Substitutions in a nanobody against a DUF1249 protein

The nanobody covers a mixed surface on a DUF1249 domain-containing protein from Gammaproteobacteria, where helices and strands present aromatic and aliphatic side chains among charged ones.

Target sequence: MQSNYQFKLLNFNHLMQLYETNYCMIIRLLREKSMNKKPTSIKFSNHTLHYEPVSESKYTSIFKLYYKYWNDSSCNGEYHIKPHLIFTLYKDAKILDVQSLSQHQKFEDSINNKIKINLSIFKWLKSIISKPYIFQ

Starting nanobody: QVQLQESGGGLVQAGGSLRLSCAASGSIFRIILMGWYRQAPGKQRELLASILRTGSASYADSVKDRFTISRDNAKNTVYLQINSLKPEDTAVYYCNSAVRSPGGSREQYWGQGTQVTVSS

Predicted complex (target, then binder):
């Protein structure tokens, strides 16, 4: 929650560094060029991460990355997904942007909040990549 | 190889508004992100707002309620609308672009700056 480093002054370099690092992480996770075009399952030993493309253009790919959970406590039983995020991959710029898709569809435009979110995404992707997995 | 030209600064009374423009030229296809900074006399340059090619914008907390960044990709121009101006907003305002070099490193280009002076 609370970081030990101080962000006394937000600057262009910090946010850009996170965008660039997260690009590298997502490229390592996805491995294959064609993966950006079709829904894909990334299978780990005891869970599955789902890649869902949303939009594809010449310079930009937009996609979701999430886990599915079956919830029997609901009236009909249904799948829930987490996290609620959308990723924008800028292929020409080699950066990755992430935005929240919470039920309010609000996200904070604050530079501080963008740094916090992108740092959390970095930590999450790093944890995922450190484990063996296969595509299905 | 990217040139940035700011305009729209000037003298304005407190409570007034200005719209700053930053036109980009040169190797604009390599621009990653554009932003606005300001520097008051005796102070460090501070980031105010930045905008990605898709229009995704970020703001410093100090200005997010009063400043709006936007872009016109057809004109390769980024705007900063600054409203409800206060004397403490007096500064030189700089446009910046981050550009990816062919070798993969990040470079920054700066405009000359435009003066904004807010009288009380």
């Amino acid at each position: 929650m609370q970081s030990n480093y101080q962000f006394k002054l937000l600057n262009f370099n910090h946010l850009m560094q996170l965008y660039e690092t997260n690009y590298c992480m997502i490229i390592r996770l996805l491995r294959e060029k064609s993966m950006n075009k079709k829904p894909t399952s990334i299978k780990f030993s005891n869970h599955t991460l789902h890649y869902e493309p949303v939009s594809e253009s010449k310079y930009t790919s937009i996609f979701k990355l999430y886990y599915k959970y079956w919830n029997d406590s609901s009236c009909n039983g249904e799948y829930h997904i987490k996290p609620h995020l959308i990723f924008t991959l800028y292929k020409d710029a080699k950066i990755l942007d992430v935005q929240s898709l919470s039920q309010h569809q609000k996200f904070e435009d604050s530079i501080n909040n963008k740094i916090k979110i992108n740092l959390s995404i970095f930590k999450w992707l790093k944890s995922i990549i450190s484990k063996p997995y296969i595509f299905q | 190889q990217v040139q940035l030209q700011e305009s729209g600064g000037g003298l304005v009374q407190a409570g007034g508004s200005l719209r700053l423009s930053c036109a980009a030229s040169g190797s604009i296809f390599r621009i990653i992100l554009m932003g606005w900074y300001r520097q008051a006399p005796g102070k460090q340059r501070e980031l105010l707002a930045s905008i990605l090619r898709t229009g995704s914008a970020s703001y410093a907390d100090s200005v997010k309620d009063r400043f709006t960044i936007s872009r016109d990709n057809a004109k390769n121009t980024v705007y900063l609308q600054i409203n409800s101006l206060k004397p403490e907003d007096t500064a030189v305002y700089y446009c910046n672009s981050a550009v990816r070099s062919p070798g993969g490193s990040r470079e920054q280009y700066w405009g000359q700056g435009t003066q904004v002076t807010v009288s009380s």

Numbering runs sequentially along each chain, not by an antibody scheme. All structures and changes in binding here come from prediction, not measurement. Each step modifies the parent, the best design so far.

Step 1 changes Ile32 to Val in CDR1 and Arg53 to Ile in CDR2. Ile32 lies against the target's Met16, Ala93 and Ile95, while Arg53 rests on its Tyr90 and forms a salt bridge with its Asp92. The variant is level by the score, so the parent stays. Val32 trades Met16 for Tyr90, and Ile53 keeps the Tyr90 contact. New packing by the binder's Phe29 and Arg30 may offset the loss of the salt bridge and two CDR2 hydrogen bonds.

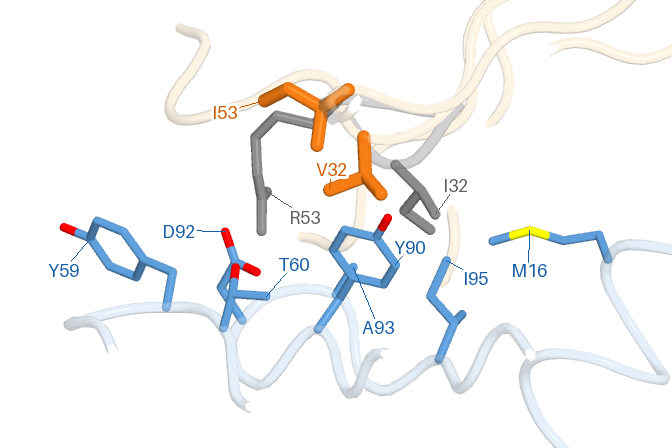
Ile32 to Val and Arg53 to Ile near target Met16, Tyr90 and Asp92, with old side chains gray, new ones orange and target residues blue. Each close-up shows one of several predicted models, with close polar atoms joined by dashes; some don't hold up in repeat predictions, and the text doesn't count them.

Step 2 pairs Arg53 to Trp with Arg106 to Ile. In CDR3, Arg106 hydrogen bonds to the target's Asn13, leans on Met16 and pairs with Glu20. The result is a far poorer predicted binder, with no reliable placement on the target. Removing two salt bridges at once is a plausible cause.

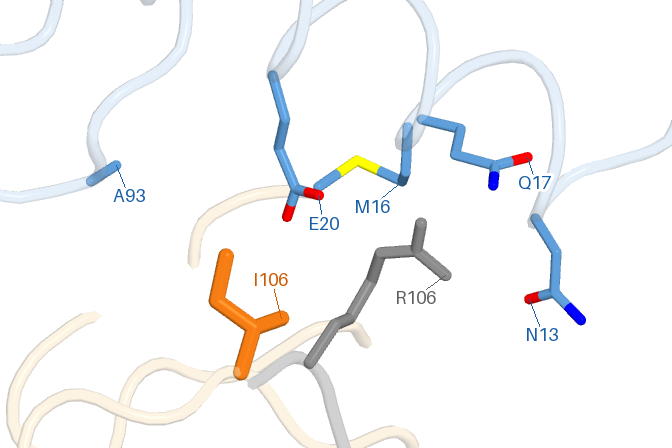
Arg106 to Ile beside target Asn13, Met16 and Glu20.

Step 3 makes two CDR2 substitutions, Ser56 to Lys and Tyr59 to Ser. Ser56 hydrogen bonds to the target's Asp97 and Lys114. The binder's Tyr59 touches target Asp109 and makes backbone hydrogen bonds with it and Ile111. This variant is far inferior by the score. The nanobody shifts, and Lys56 bonds to target Thr88 instead, while Ser59 retains the backbone bonds. A long, positive side chain may be ill suited to a spot beside Lys114.

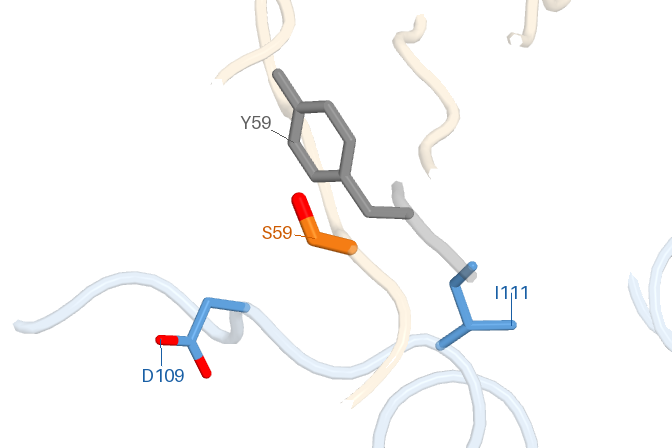
Tyr59 to Ser in the binder, beside target Asp109 and Ile111.

In step 4, Arg53 to Ser accompanies Gln108 to Ser in CDR3. Arg53 holds the target's Tyr90 and Asp92, whereas Gln108 only grazes its Phe12 and Asn13. A poorer predicted binder results. Ser53 hardly reaches Tyr90, Ser108 makes no lasting contact, and the nanobody moves, losing two CDR2 hydrogen bonds. The binder's Arg30 takes over the Asp92 salt bridge, so lost packing on Tyr90 may matter more than lost charge.

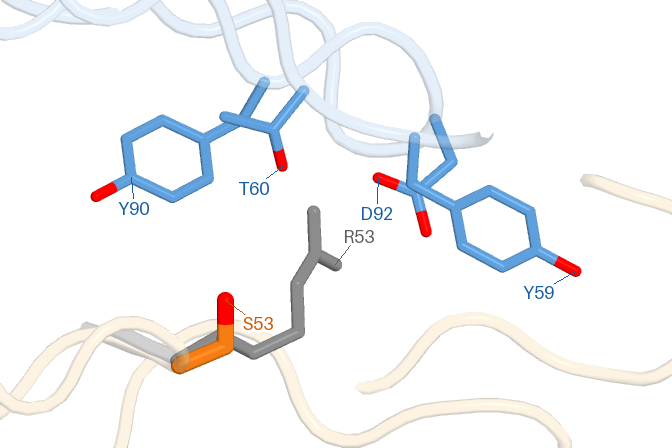
Arg53 to Ser near target Tyr90 and Asp92.

Step 5 changes Thr54 to Asp and Ser56 to Thr. Thr54 both touches and hydrogen bonds to the target's Tyr90, and Ser56 bridges its Asp97 and Lys114. By the score the pair is far inferior, and no dependable complex emerges. Asp54 might be repelled by nearby target carboxylates, or the methyl of Thr56 might crowd its site, but there are no contacts to test either idea.

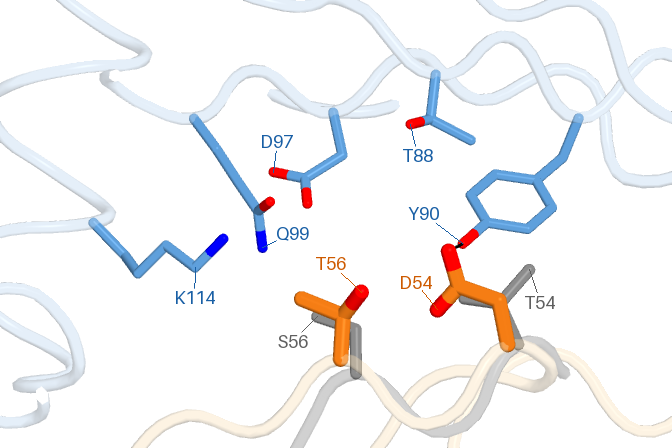
Ser56 to Thr and Thr54 to Asp near target Tyr90, Asp97 and Lys114.

Step 6 combines Thr54 to Gly with Tyr59 to Ser, removing side chains that touch the target's Tyr90 and Asp109, respectively. Predicted binding is essentially unchanged, and the parent is retained. Gly54 bonds to Tyr90 through its backbone, and Ser59 preserves the main-chain pairing. Both positions seem to work chiefly through their backbones, which points to Lys56 as the likelier problem in step 3.

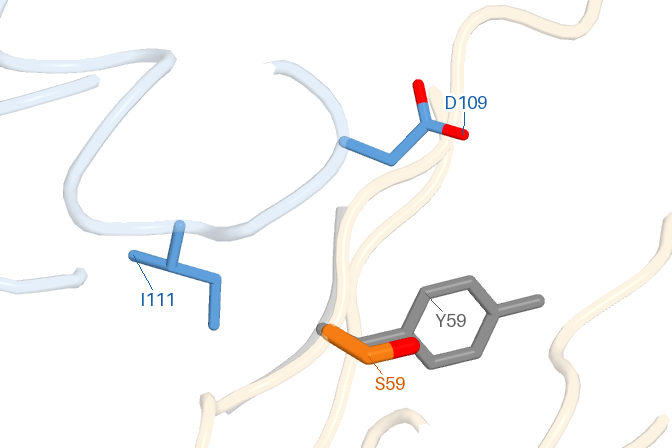
The binder's Tyr59 to Ser substitution next to target Asp109 and Ile111.

Step 7 brings Arg53 to Pro, Ser58 to Asn and Arg106 to Asp. The arginines pair with the target's Asp92 and Glu20, and Ser58 sits against its Ile111 and Lys114, hydrogen bonding to the latter. The variant is a much poorer predicted binder and cannot be placed with confidence. Proline could distort CDR2, asparagine could crowd Ile111, and aspartate could repel Glu20; their effects cannot be separated.

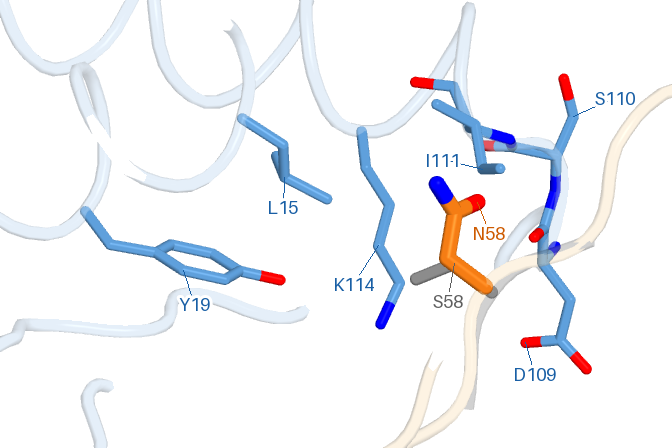
Ser58 to Asn near target Ile111 and Lys114, with the variant overlaid on the parent's pose.

Step 8 changes Leu52 to Ile, Thr54 to Gly and Ser58 to Ala, all in CDR2. Leu52 contacts the target's Tyr19, Tyr90 and Asp97, Thr54 its Tyr90, and Ser58 its Ile111 and Lys114. This design is a better predicted binder and becomes the parent. Ile52 adds target Ile95 to its contacts, Gly54 bonds to Tyr90 by its backbone, and Ala58 keeps its packing without the hydrogen bond. A closer nonpolar fit is a reasonable explanation, though no single substitution can claim the gain.

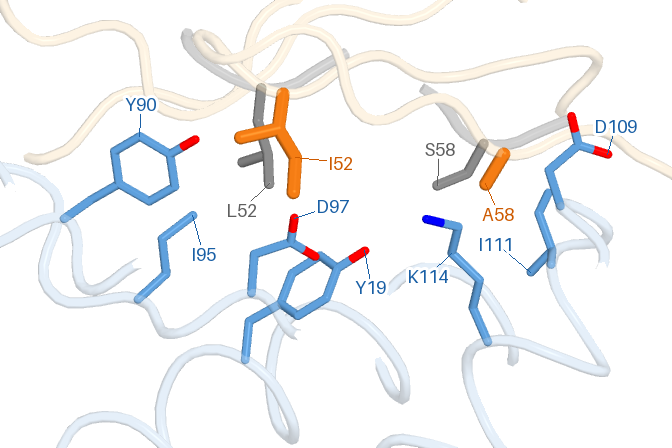
Leu52 to Ile and Ser58 to Ala among target Tyr19, Ile95, Ile111 and Lys114.

Step 9 alters CDR3 with Ala98 to Leu and Arg106 to Glu. Ala98 just brushes the target's Met16, while Arg106 lies on Met16 and pairs with Glu20. The score rates the variant inferior. Leu98 does reach Met16, but Glu106 sets a negative charge beside Glu20, and the binder's Ile32 and Ile52 lose target Ile95. Repulsion probably outweighs the added packing.

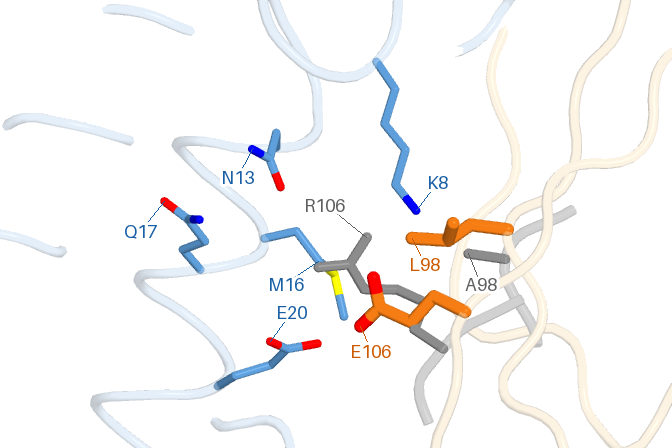
Arg106 to Glu and Ala98 to Leu beside target Met16 and Glu20.

Step 10 introduces Arg53 to Lys, Gly54 to Glu and Tyr59 to Ile. Arg53 and Gly54 engage the target around Tyr90, and the binder's Tyr59 pairs with the backbone of target Asp109 and Ile111. The outcome is a poorer predicted binder. In a shifted pose, Ile59 keeps those backbone bonds and touches target Glu108, but Lys53 finds no steady partner and Glu54 only skims Thr60 and Tyr90. A looser hold on Tyr90 may be responsible, even though position 53 stays positive.

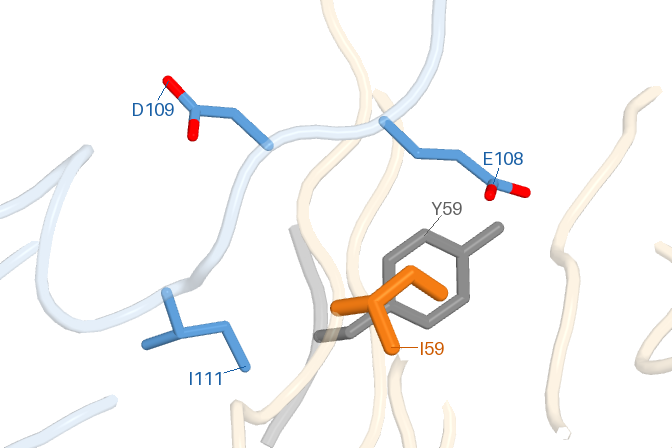
Tyr59 to Ile in the binder, near target Glu108, Asp109 and Ile111.

Step 11 joins Arg53 to Ser with Ser56 to Asn. In this parent, Arg53 still contacts the target's Tyr90 and Asp92, and Ser56 bonds to its Lys114. The variant proves far inferior by the score. Ser53 again has little contact with Tyr90, and Asn56 trades Lys114 for hydrogen bonds to target Asp97 and Gln99. The new bonds apparently cannot replace what is lost.

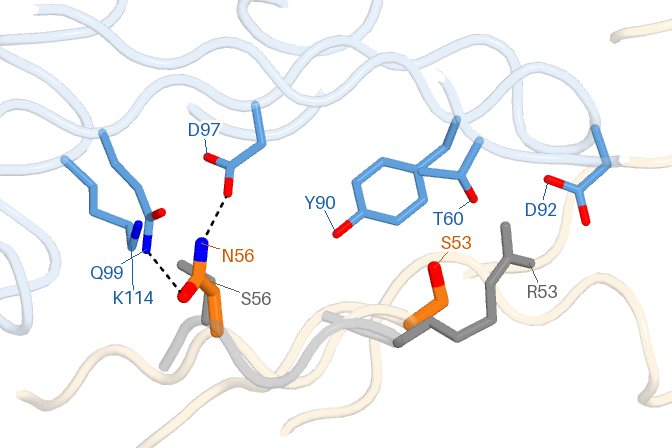
Ser56 to Asn and Arg53 to Ser near target Tyr90, Asp97, Gln99 and Lys114.

Step 12 changes Ile52 to Thr and Ser56 to Tyr. Ile52 nestles among the target's Tyr19, Tyr90, Ile95 and Asp97, and Ser56 bonds to its Lys114. This is a far poorer predicted binder, with no trustworthy pose. Threonine may be too small and polar for the largely hydrophobic site, and tyrosine too bulky for the serine's place.

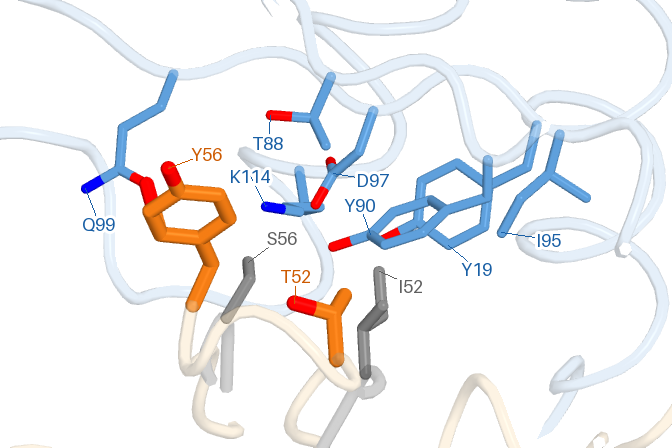
Ile52 to Thr and Ser56 to Tyr near target Tyr19, Ile95 and Lys114.

Step 13 makes Gly54 to Tyr, Ser56 to Lys and Ala57 to Asn. Gly54 and Ser56 bond to the target's Tyr90 and Lys114, respectively, and Ala57 lightly touches its Asp109 and Lys114. The design is inferior by the score. Tyr54 rests on the target's Tyr59 and Lys56 on its Gln99, while Asn57 remains marginal. Losing both hydrogen bonds likely costs more than this packing returns.

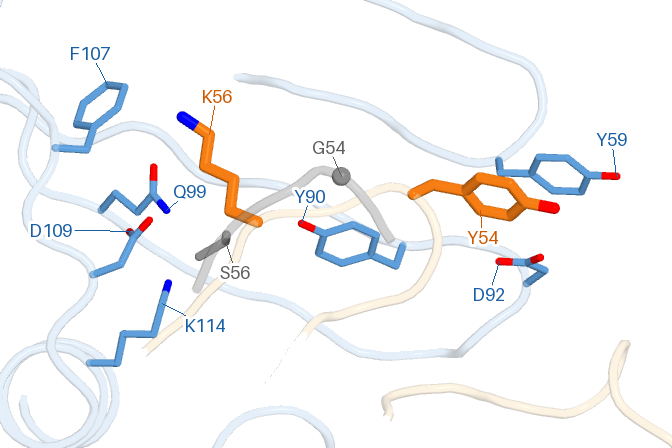
Ser56 to Lys and Gly54 to Tyr near target Tyr59, Tyr90, Gln99 and Lys114.

Step 14 couples Leu33 to Gly in CDR1 with Arg53 to Ile. Leu33 packs against the target's Phe12 and Met16, and Arg53 holds its Tyr90 and Asp92. The variant is superior by the score and replaces the parent. Gly33 scarcely meets Phe12, but Ile53 covers target Tyr90 and Ala93, and the binder's Arg30 forms the Asp92 salt bridge, although Ile32 and Ile52 lose some contacts. Since Ile53 brings no net gain in step 1, the benefit may depend on its neighbors, perhaps on glycine letting CDR1 settle differently.

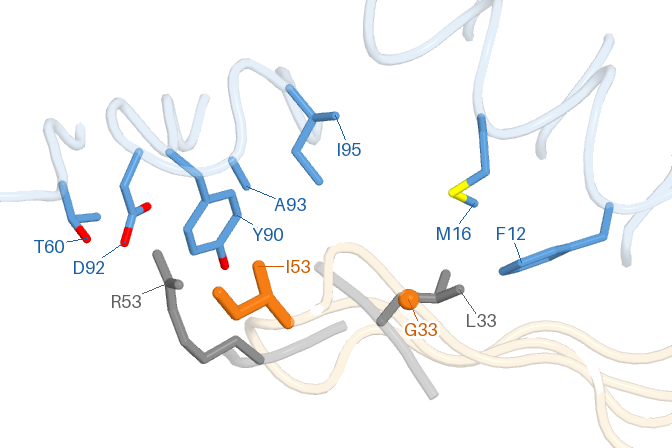
Arg53 to Ile and Leu33 to Gly near target Phe12, Met16, Tyr90 and Ala93.

Step 15 changes Met34 to Val in CDR1 and Asn96 to Trp in CDR3. Met34 only grazes the target's Phe12, whereas Asn96 lies against it. The result is a better predicted binder and is carried forward. Val34 stays peripheral, Trp96 spans target Phe12 and Asn13, and the binder's Ile32 regains target Met16 and Ala93. The broad indole ring plausibly covers Phe12 more fully, though neither substitution is tested alone.

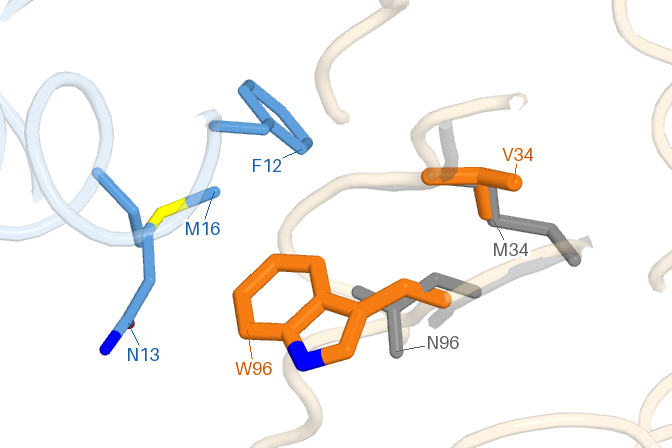
Asn96 to Trp and Met34 to Val beside target Phe12, Asn13 and Met16.

The best design overall comes from step 15 and is a far better predicted binder than the start, with a confidently modelled interface. It carries Gly33, Val34, Ile52, Ile53, Gly54, Ala58 and Trp96.

Final nanobody: QVQLQESGGGLVQAGGSLRLSCAASGSIFRIIGVGWYRQAPGKQRELLASIIIGGSAAYADSVKDRFTISRDNAKNTVYLQINSLKPEDTAVYYCWSAVRSPGGSREQYWGQGTQVTVSS

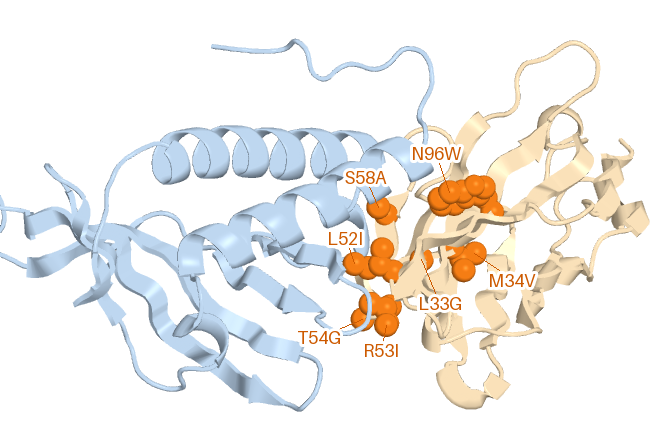
The whole final complex, with the target pale blue, the binder pale orange and side chains that differ from the start as orange spheres.

The predictions favor nonpolar cover for this target's exposed hydrophobic residues. The binder's Leu47, Ile52 and Trp96 surround target Phe12, its Ile32 and Ile52 meet target Ile95, its Ile53 lies on target Tyr90, and its small Ala58 fits against target Ile111. Polar anchors complete the interface: binder Arg106 pairs with target Glu20, Arg30 with Asp92, and Ser56 with Lys114. Binder positions 54 and 59 contribute mainly backbone hydrogen bonds, with glycine sufficient at 54 and some freedom of side chain at 59.

The predictions disfavor replacing the binder's Ser56 with anything larger, removing the positive charge at 106, putting serine, lysine, proline or tryptophan at 53, and placing acidic or bulky residues at 54. Each of these appears only alongside other substitutions, so the patterns that recur, at 56 and 106, are the firmest guides.